# Mutating a nanobody against a Knr4/Smi1-like protein

The target is a Knr4/Smi1-like domain-containing protein from Bacillota.

Target sequence: MELLTIDQIISIIEEETLGIDSEIREGIVLNQTELPVSELDRLKKQLQIQDLDAIFRKYILAYNWGQVGFLSYQFGYEDGTSLTWLINRNLEYNDYSTLQKRGLIIIANGNPYTILLDCQFGAVYALDAEMTYDEKIWLAPDFLVFVRAMGTTQSAVWKGCESDFIHLMTRIGHASSLIFWQSLVGVYD

Starting nanobody, numbered sequentially along the chain: QVQLQESGGGLVQAGGSLRLSCAASGRTYNIPIMGWFRQAPGKEREFVAAVRMIGGRTYYADSVKGRFTISRDNAKNTVFLQMNSLKPEDTAVYYCAGMRAFRYLRLSESWDYWGKGTQVTVSS

This is the structural model for those sequences.
């Protein structure tokens, strides 16, 4: 098993959701879009971001993340015709000032973790309510690898291949991130 | 393991209201969607309502839209089904269900976790 590409993830979602009403599919299907670069300028201004990782910039504009989630993790909660969902999620966070000082943004939420991105270098982390920011768990080197891992996890759950996915993440991931991936598939001890 | 426990069923007169609760428990659970199905005697189990546990987006069967409301309390890992304007046709065993990954909501085979059910009886 290897990490799926975004194109493979999109194809598997289309296959697994064949025949589902379009209203229901809207929150599952990853739709390609083309948000203007001015949305990044607005994001950086409102969240006071100096630098934003190039991979994140490319992919956050390329797809509608506003209603999309993988398993128990959700990017936006509303239509993603702008980056307003991302801006509001961060501004509404009760410890936003600390995130801003550390150069971090929230990109997704789930149970039990909040998903953080390092604005400058693009690394993705998990943080639960009991952790300090220094205890955050590294998940991926960038947004693209994170999305590919999340989509691969969802495919593994749909196909009943959770053990194969855990073996993959043991091979290619950090030992410290394994608890996140195990919790996500429900194969947990 | 994930365990689902329903409560709040009972006997009610037509036009009345009931509120069902479903508590999810277990060592660790990741259930992006919870919902309700119902089954009347001699009929197939049918979808009633679902909610995304993160973000709160809701889905309803046409037969219950405007009368039933699904909601959740993430702090308690609990979902509720508020049933108003009840009809004799709503009489059924109501099952709480959980789904590990997004699939076809109306198909019971898509749901991974099931409660034991609670009886709702609506008298005319």
């Amino acid at each position: 098993m290897e990490l799926l590409t975004i194109d493979q993830i999109i194809s598997i979602i289309e296959e697994e959701t064949l025949g589902i009403d379009s209203e229901i599919r809207e929150g599952i299907v990853l739709n390609q879009t083309e948000l203007p670069v001015s949305e990044l300028d607005r994001l950086k201004k409102q969240l006071q971001i100096q630098d934003l990782d190039a991979i994140f910039r490319k992919y956050i504009l390329a797809y509608n993340w506003g209603q999309v989630g993988f398993l128990s993790y959700q990017f936006g909660y509303e239509d993603g015709t702008s980056l307003t969902w991302l801006i509001n999620r961060n501004l509404e966070y009760n410890d936003y000032s600390t995130l801003q000082k550390r150069g971090l943004i929230i990109i997704a939420n789930g149970n039990p973790y909040t998903i953080l991105l390092d604005c400058q270098f693009g690394a993705v982390y998990a943080l639960d309510a009991e952790m300090t920011y220094d205890e955050k768990i590294w998940l991926a080197p960038d947004f693209l690898v994170f999305v590919r891992a999340m989509g691969t996890t969802q495919s593994a759950v749909w196909k009943g291949c959770e053990s194969d996915f855990i073996h993959l993440m043991t091979r290619i991931g950090h030992a410290s991130s394994l608890i996140f991936w195990q919790s996500l598939v429900g194969v947990y001890d | 393991q994930v365990q689902l426990q329903e409560s709040g069923g009972g006997l009610v007169q037509a036009g009345g209201s009931l509120r069902l609760s479903c508590a999810a428990s277990g060592r660790t659970y990741n259930i992006p969607i919870m919902g309700w199905f119902r089954q009347a005697p001699g009929k197939e189990r049918e979808f009633v309502a679902a909610v995304r546990m993160i973000g709160g987006r809701t889905y309803y069967a046409d037969s219950v839209k405007g009368r039933f409301t699904i909601s959740r309390d993430n702090a308690k890992n609990t979902v509720f089904l508020q049933m108003n304007s009840l009809k004799p046709e709503d009489t059924a065993v109501y099952y709480c269900a959980g789904m590990r990954a997004f699939r076809y909501l109306r198909l019971s085979e898509s749901w991974d976790y099931w409660g034991k059910g609670t009886q709702v009886t609506v008298s005319s």

All structures here are computed models, and the binding outcomes are predictions drawn from them rather than measurements.

## Trial 1. Positions 54 and 55

Mutating the binder's isoleucine 54 to glutamine and glycine 55 to isoleucine gives much higher predicted affinity than the starting design.

In CDR2, Ile54 lies against the target's Gln74, Tyr77 and Gly110, while Gly55 only grazes Tyr77. Gln54 gives up Gly110 but adds a hydrogen bond to Tyr77, and Ile55 fits against both Gln74 and Tyr77. Pairing a polar amide with added hydrophobic surface plausibly suits this partly polar, partly aromatic patch, though neither mutation can be credited alone. Both are carried forward, and this design becomes the parent, the best so far.

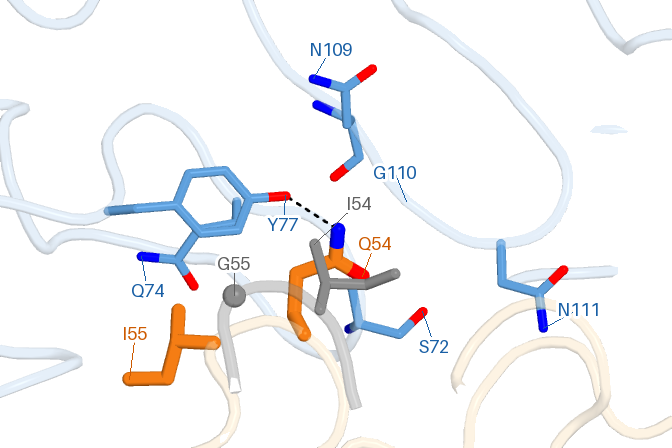
Isoleucine 54 to glutamine and glycine 55 to isoleucine near the target's Gln74 and Tyr77, with old side chains gray, new ones orange and target residues blue. Here and below, any dashes link polar atoms that lie close in one sampled model; a bond that most other predictions lack is treated as absent in the text.

## Trial 2. Position 105

With leucine 105 changed to tyrosine, the binder is predicted to bind far worse than the parent.

Either side chain at this CDR3 position rests on the target's Ile24. With tyrosine, however, the neighboring Arg106 loses its salt bridge to the target's Asp21, and the binder's Tyr59 leaves the target's Glu23. The bulkier ring may displace its neighbors. Leu105 stays.

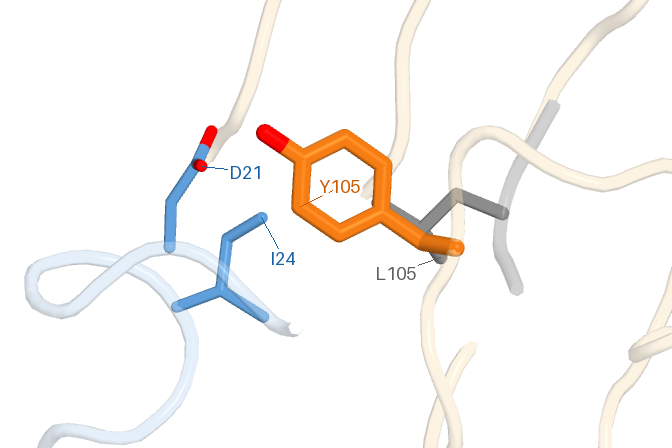
Leucine 105 to tyrosine beside the target's Asp21 and Ile24.

## Trial 3. Position 33

The mutation of isoleucine 33 to valine makes predicted binding much weaker.

Ile33, in CDR1, just brushes the target's Ile24, and the shorter valine has no stable contact with the target. So marginal a contact does not explain so large a drop. The parent is retained.

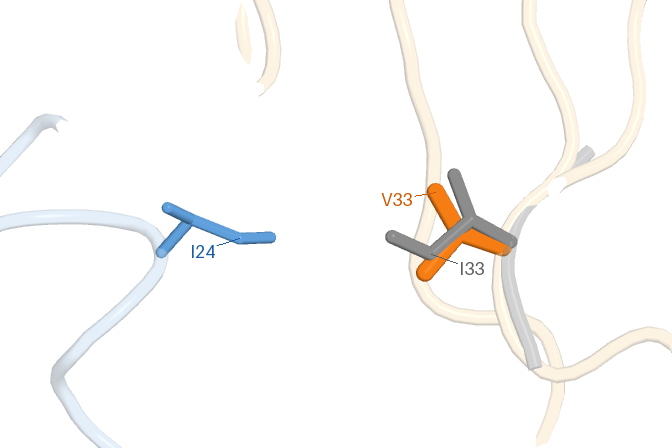
Isoleucine 33 to valine near the target's Ile24.

## Trial 4. Position 101

Changing alanine 101 to tyrosine leaves predicted affinity far lower.

The small Ala101 of CDR3 sits against Trp158, a helix residue of the target. The variant cannot be placed reliably on the target, so its contacts are unknown. A reasonable inference is that the site has room for a methyl group but not a phenol ring. Ala101 is kept.

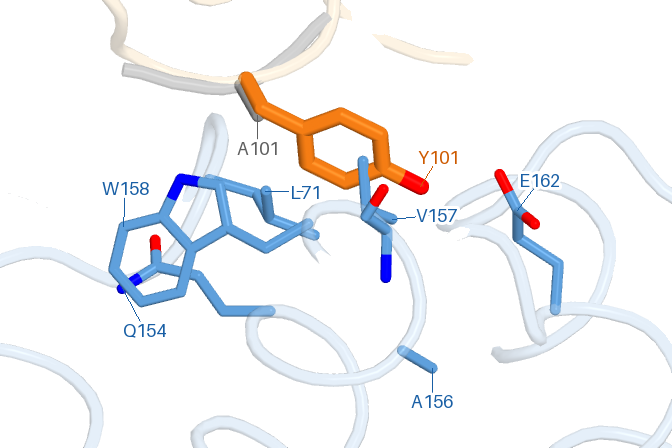
Alanine 101 to tyrosine, overlaid on the parent's pose near the target's Val157 and Trp158.

## Trial 5. Positions 30 and 55

A variant combining asparagine 30 to phenylalanine with isoleucine 55 to valine is predicted to bind much worse.

In the parent, Asn30 of CDR1 hydrogen-bonds to the target's Ser72 and to the backbones of Ser72 and Leu184. A phenylalanine side chain cannot make such bonds, and Val55 offers less surface than Ile55 to the target's Gln74 and Tyr77. Either could matter, but the modeled complex is too uncertain to say. Neither mutation is kept.

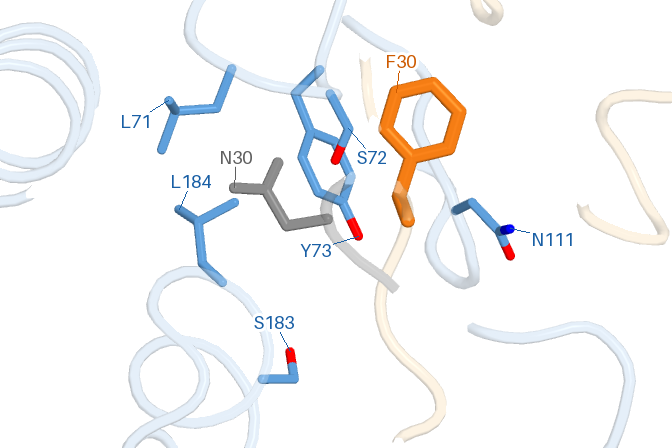
Asparagine 30 to phenylalanine, overlaid on the parent's pose near the target's Ser72 and Leu184.

## Trial 6. Positions 104 and 105

When tyrosine 104 to phenylalanine is paired with leucine 105 to phenylalanine, predicted binding is far weaker.

Tyr104 lies against the target's Ile20 and hydrogen-bonds to the backbone of Leu18. Phe104 touches Gly19 and Ile20 but, lacking the hydroxyl, loses that bond. Phe105 still meets the target's Ile24, while farther away the binder's Gln54 parts from the target's Tyr77. The missing hydroxyl and the ring at 105, which recalls Trial 2, are both plausible causes. The parent stands.

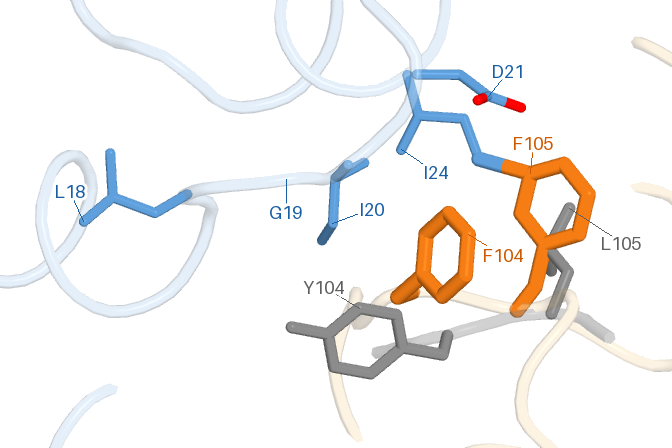
Tyrosine 104 to phenylalanine and leucine 105 to phenylalanine beside the target's Leu18, Ile20 and Ile24.

## Trial 7. Positions 29 and 102

Mutating tyrosine 29 to valine and phenylalanine 102 to asparagine yields much lower predicted affinity.

In the parent, Tyr29 of CDR1 covers the target's Asn111, Pro112 and Ser183, and Phe102 of CDR3 contacts its Ile24 and Ile28. No dependable binding geometry emerges for the variant. A polar amide facing these isoleucines may be costly, but its effect cannot be separated from that of Val29. Both mutations are dropped.

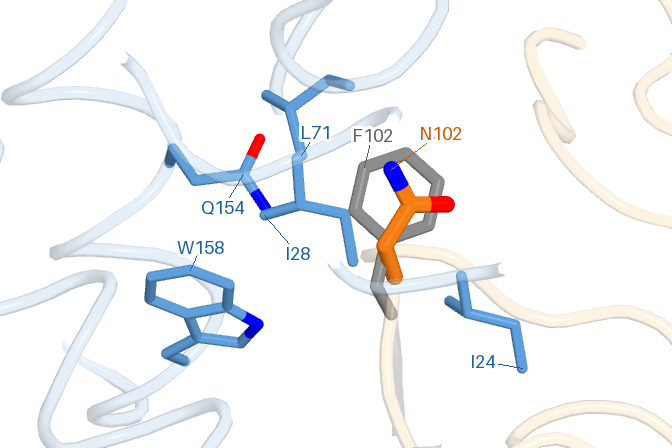
Phenylalanine 102 to asparagine near the target's Ile24, Ile28 and Trp158.

## Trial 8. Position 102

With phenylalanine 102 changed to isoleucine, the binder is predicted to bind better.

Ile102 keeps the contact with the target's Ile28 but gives up Ile24. The backbone hydrogen bond to the target's Trp158 passes from binder residue 102 to Ala101, and the binder's Tyr104 gains contact with the target's Glu16. A smaller side chain that is still hydrophobic may let CDR3 settle more comfortably. This variant becomes the parent.

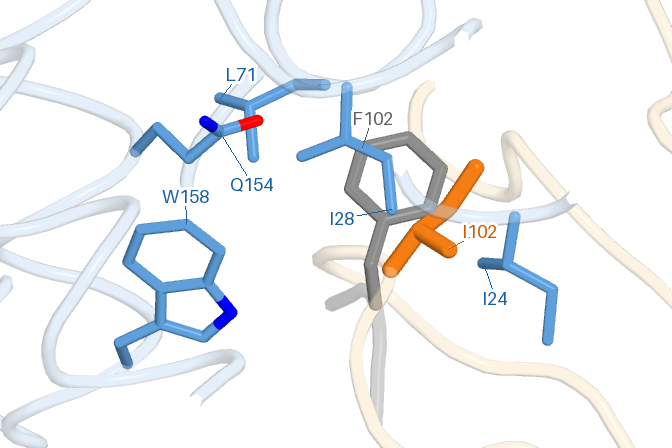
Phenylalanine 102 to isoleucine near the target's Ile24, Ile28 and Trp158.

## Trial 9. Positions 54 and 59

The combination of glutamine 54 to tyrosine and tyrosine 59 to asparagine makes predicted binding far weaker.

In this parent, Gln54 touches the target's Gln74, whereas Tyr54 spreads across Ser72, Gln74 and Tyr77 and hydrogen-bonds to the Ser72 backbone. Asn59 keeps Tyr59's contact with the target's Ile24 but trades Glu23 for a hydrogen bond to Asp21. Meanwhile, the binder's Asn30 loses its bonds to Ser72. The new contacts may come at the expense of the existing fit, though either mutation could be responsible. The parent is unchanged.

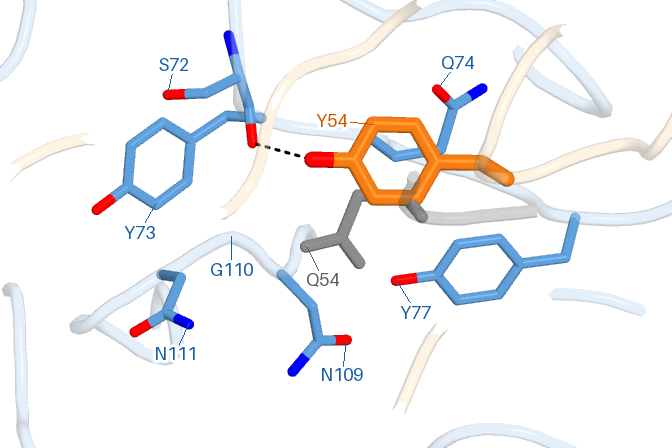
Glutamine 54 to tyrosine beside the target's Ser72, Gln74 and Tyr77.

## Trial 10. Positions 32 and 57

Changing proline 32 to alanine and arginine 57 to lysine gives higher predicted affinity.

Pro32 of CDR1 presses against the target's Leu71 and Ser72, which Ala32 only skims. In CDR2, Arg57 hydrogen-bonds to the target's Gln67, whereas Lys57 forms a salt bridge with Glu26 and a hydrogen bond to the Glu23 backbone. This charge pairing may outweigh the loss of the binder's Asn30 hydrogen bonds to Ser72 and Leu184, although Ala32 could also contribute. Both mutations pass into the new parent.

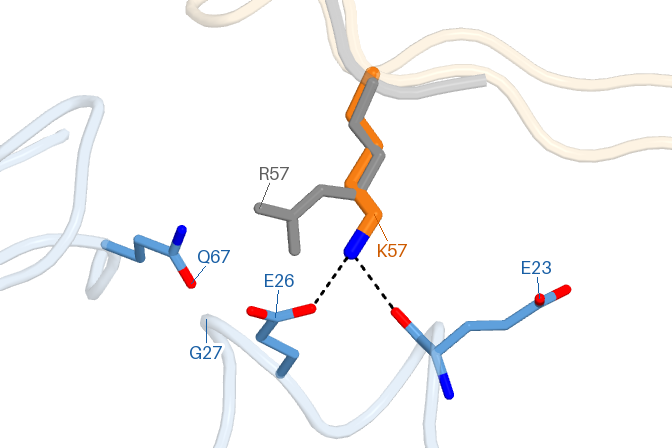
Arginine 57 to lysine near the target's Glu23, Glu26 and Gln67.

## Trial 11. Positions 27 and 104

The variant with arginine 27 to tyrosine and tyrosine 104 to valine is predicted to bind worse.

Arg27 of CDR1 lies against the target's Tyr188, while Tyr27 meets Ser183 instead, and the binder's Tyr29 loses that serine. Tyr104 spans the target's Glu16, Thr17, Leu18 and Ile20 and bonds to the Leu18 backbone, but Val104 reaches only Ile20. That shrunken footprint is a likely cause, though it is not tested alone. Neither mutation is retained.

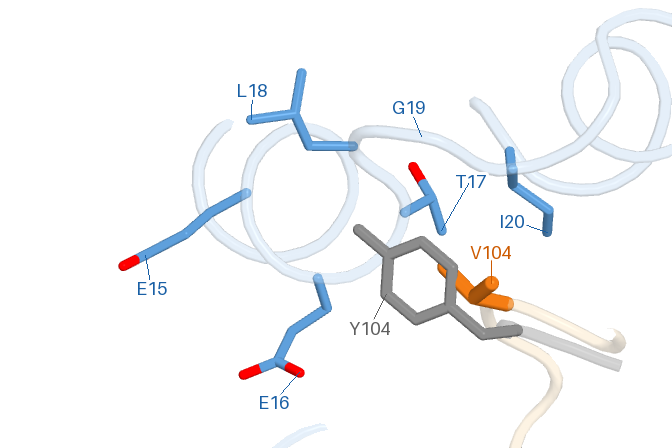
Tyrosine 104 to valine beside the target's Glu16, Thr17, Leu18 and Ile20.

## Trial 12. Positions 27 and 29

Mutating arginine 27 to tyrosine and tyrosine 29 to serine leaves predicted affinity about the same.

Here Tyr27 preserves the contact with the target's Tyr188. Ser29 loses the target's Pro112 and Ser183 but keeps Asn111 and the backbone hydrogen bond to Ser72. The ring at 29 thus seems dispensable, at least alongside Tyr27. The tolerance of Tyr27 also points toward Val104 as the liability in Trial 11. Without a gain, the parent stays.

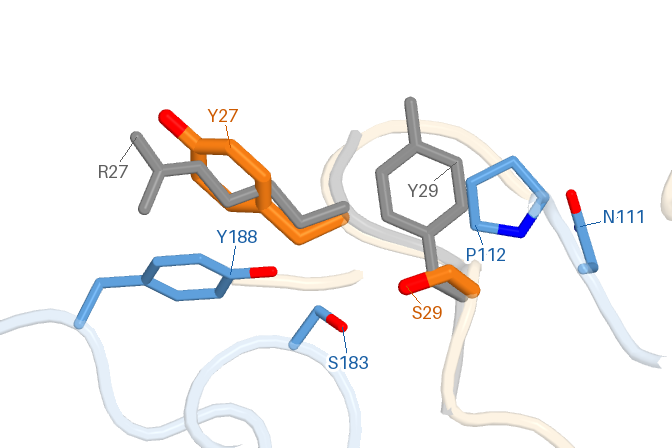
Tyrosine 29 to serine and arginine 27 to tyrosine near the target's Asn111, Pro112, Ser183 and Tyr188.

## Trial 13. Position 33

When isoleucine 33 to valine is tried on the current parent, predicted binding is essentially unchanged.

Neither side chain now has a lasting contact with the target. The same mutation is costly in Trial 3, so its effect may depend on the intervening changes, including the adjacent Ala32, but the contacts do not show how. Ile33 remains.

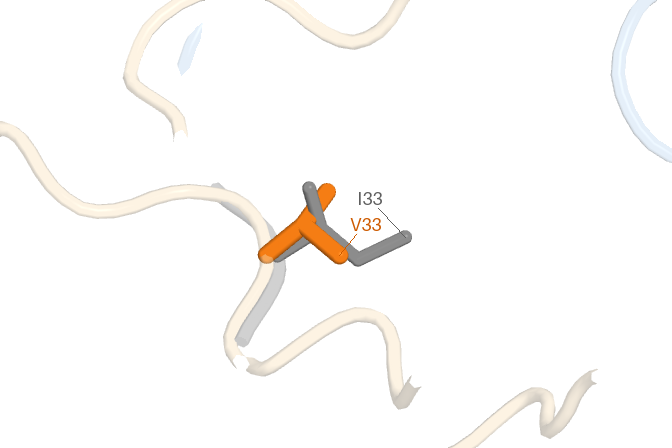
Isoleucine 33 to valine, with no target residue close enough to be drawn.

## Trial 14. Positions 29 and 105

Pairing tyrosine 29 to asparagine with leucine 105 to lysine results in far lower predicted affinity.

The parent's Tyr29 lies over the target's Asn111, Pro112 and Ser183, and its Leu105 meets Ile24. The variant's placement is too uncertain to assign contacts. Because serine is tolerated at 29 in Trial 12, suspicion falls more on putting a charge beside the hydrophobic Ile24, although Asn29 cannot be cleared. Both mutations are discarded.

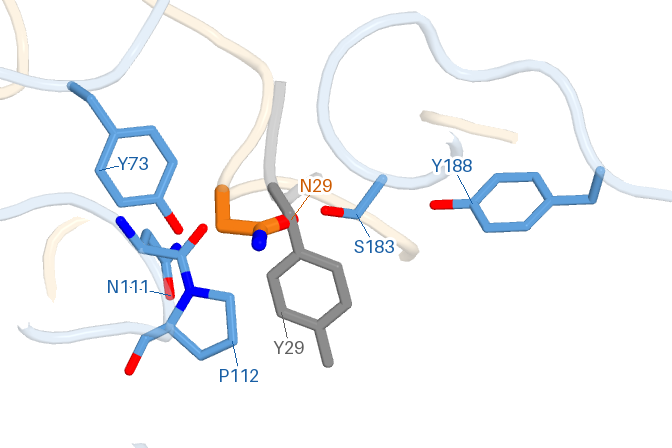
Tyrosine 29 to asparagine, overlaid on the parent's pose near the target's Asn111, Pro112 and Ser183.

## Trial 15. Position 29

With tyrosine 29 changed to phenylalanine, the binder is predicted to bind about as well as the parent.

Phe29 reproduces the contacts with the target's Asn111, Pro112 and Ser183, along with the backbone hydrogen bond to Ser72. The hydroxyl apparently adds little here. The parent keeps Tyr29.

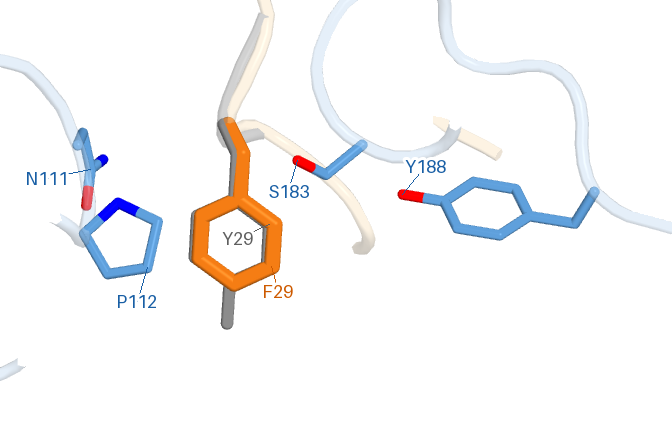
Tyrosine 29 to phenylalanine beside the target's Asn111, Pro112 and Ser183.

## Trial 16. Position 54

The mutation of glutamine 54 to leucine makes no appreciable difference to predicted affinity.

Gln54 touches the target's Gln74 and hydrogen-bonds to Tyr77, whereas Leu54 simply nestles against both. Nonpolar contact seems able to replace the hydrogen bond, which hints that Ile55 matters in Trial 1. Gln54 is retained.

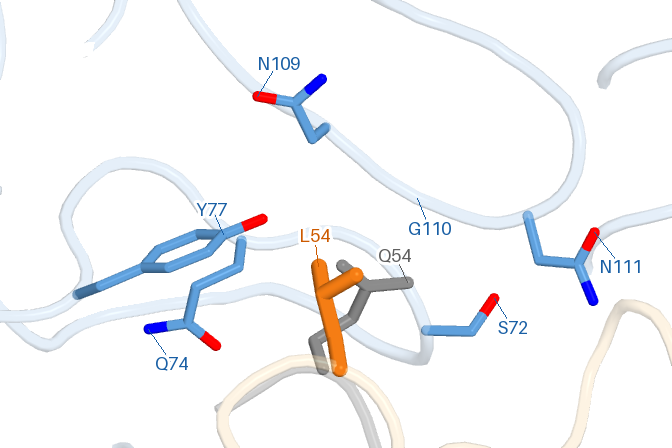
Glutamine 54 to leucine beside the target's Gln74 and Tyr77.

## The final design

The best design is the parent established in Trial 10. It differs from the start by Ala32, Gln54, Ile55, Lys57 and Ile102, has a confidently modeled interface, and is predicted to bind far better.

Final sequence: QVQLQESGGGLVQAGGSLRLSCAASGRTYNIAIMGWFRQAPGKEREFVAAVRMQIGKTYYADSVKGRFTISRDNAKNTVFLQMNSLKPEDTAVYYCAGMRAIRYLRLSESWDYWGKGTQVTVSS

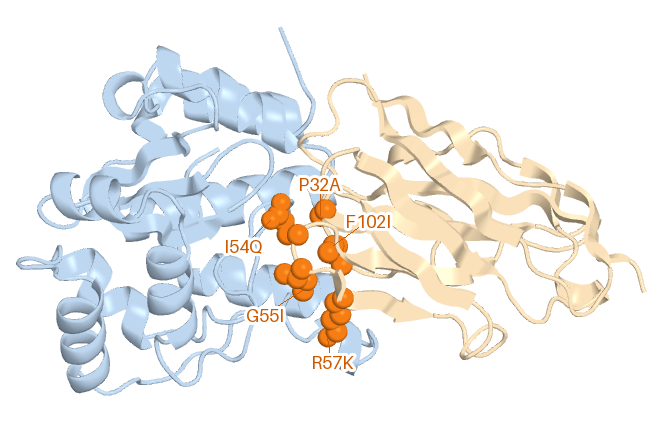
The final complex, with the target pale blue, the binder pale orange and the side chains that differ from the start as orange spheres.

## What this target wants from a binder

In CDR3, the predictions favor a small alanine at 101 against the target's Val157 and Trp158, isoleucine at 102 against Ile28, and leucine at 105 against Ile24. They also favor tyrosine at 104, which can both cover the target's Glu16 to Ile20 stretch and bond to its backbone. The binder's Arg100 and Arg103 form salt bridges with the target's Glu162 and Glu16, respectively, though neither arginine is varied.

In CDR2, the favored arrangement places glutamine or leucine at 54 and isoleucine at 55 against the target's Gln74 and Tyr77. Lysine at 57, introduced together with Ala32, pairs with the target's Glu26, and Tyr59 rests on Glu23 and Ile24. CDR1 appears more permissive, accepting phenylalanine at 29, or serine there together with tyrosine at 27.

The clearest thing to avoid, by these predictions, is tyrosine at 101 or 105. Evidence from paired mutations also argues, less firmly, against a polar residue at 102, removing the tyrosine at 104, phenylalanine or lysine at 105, phenylalanine at 30, and tyrosine at 54 combined with asparagine at 59.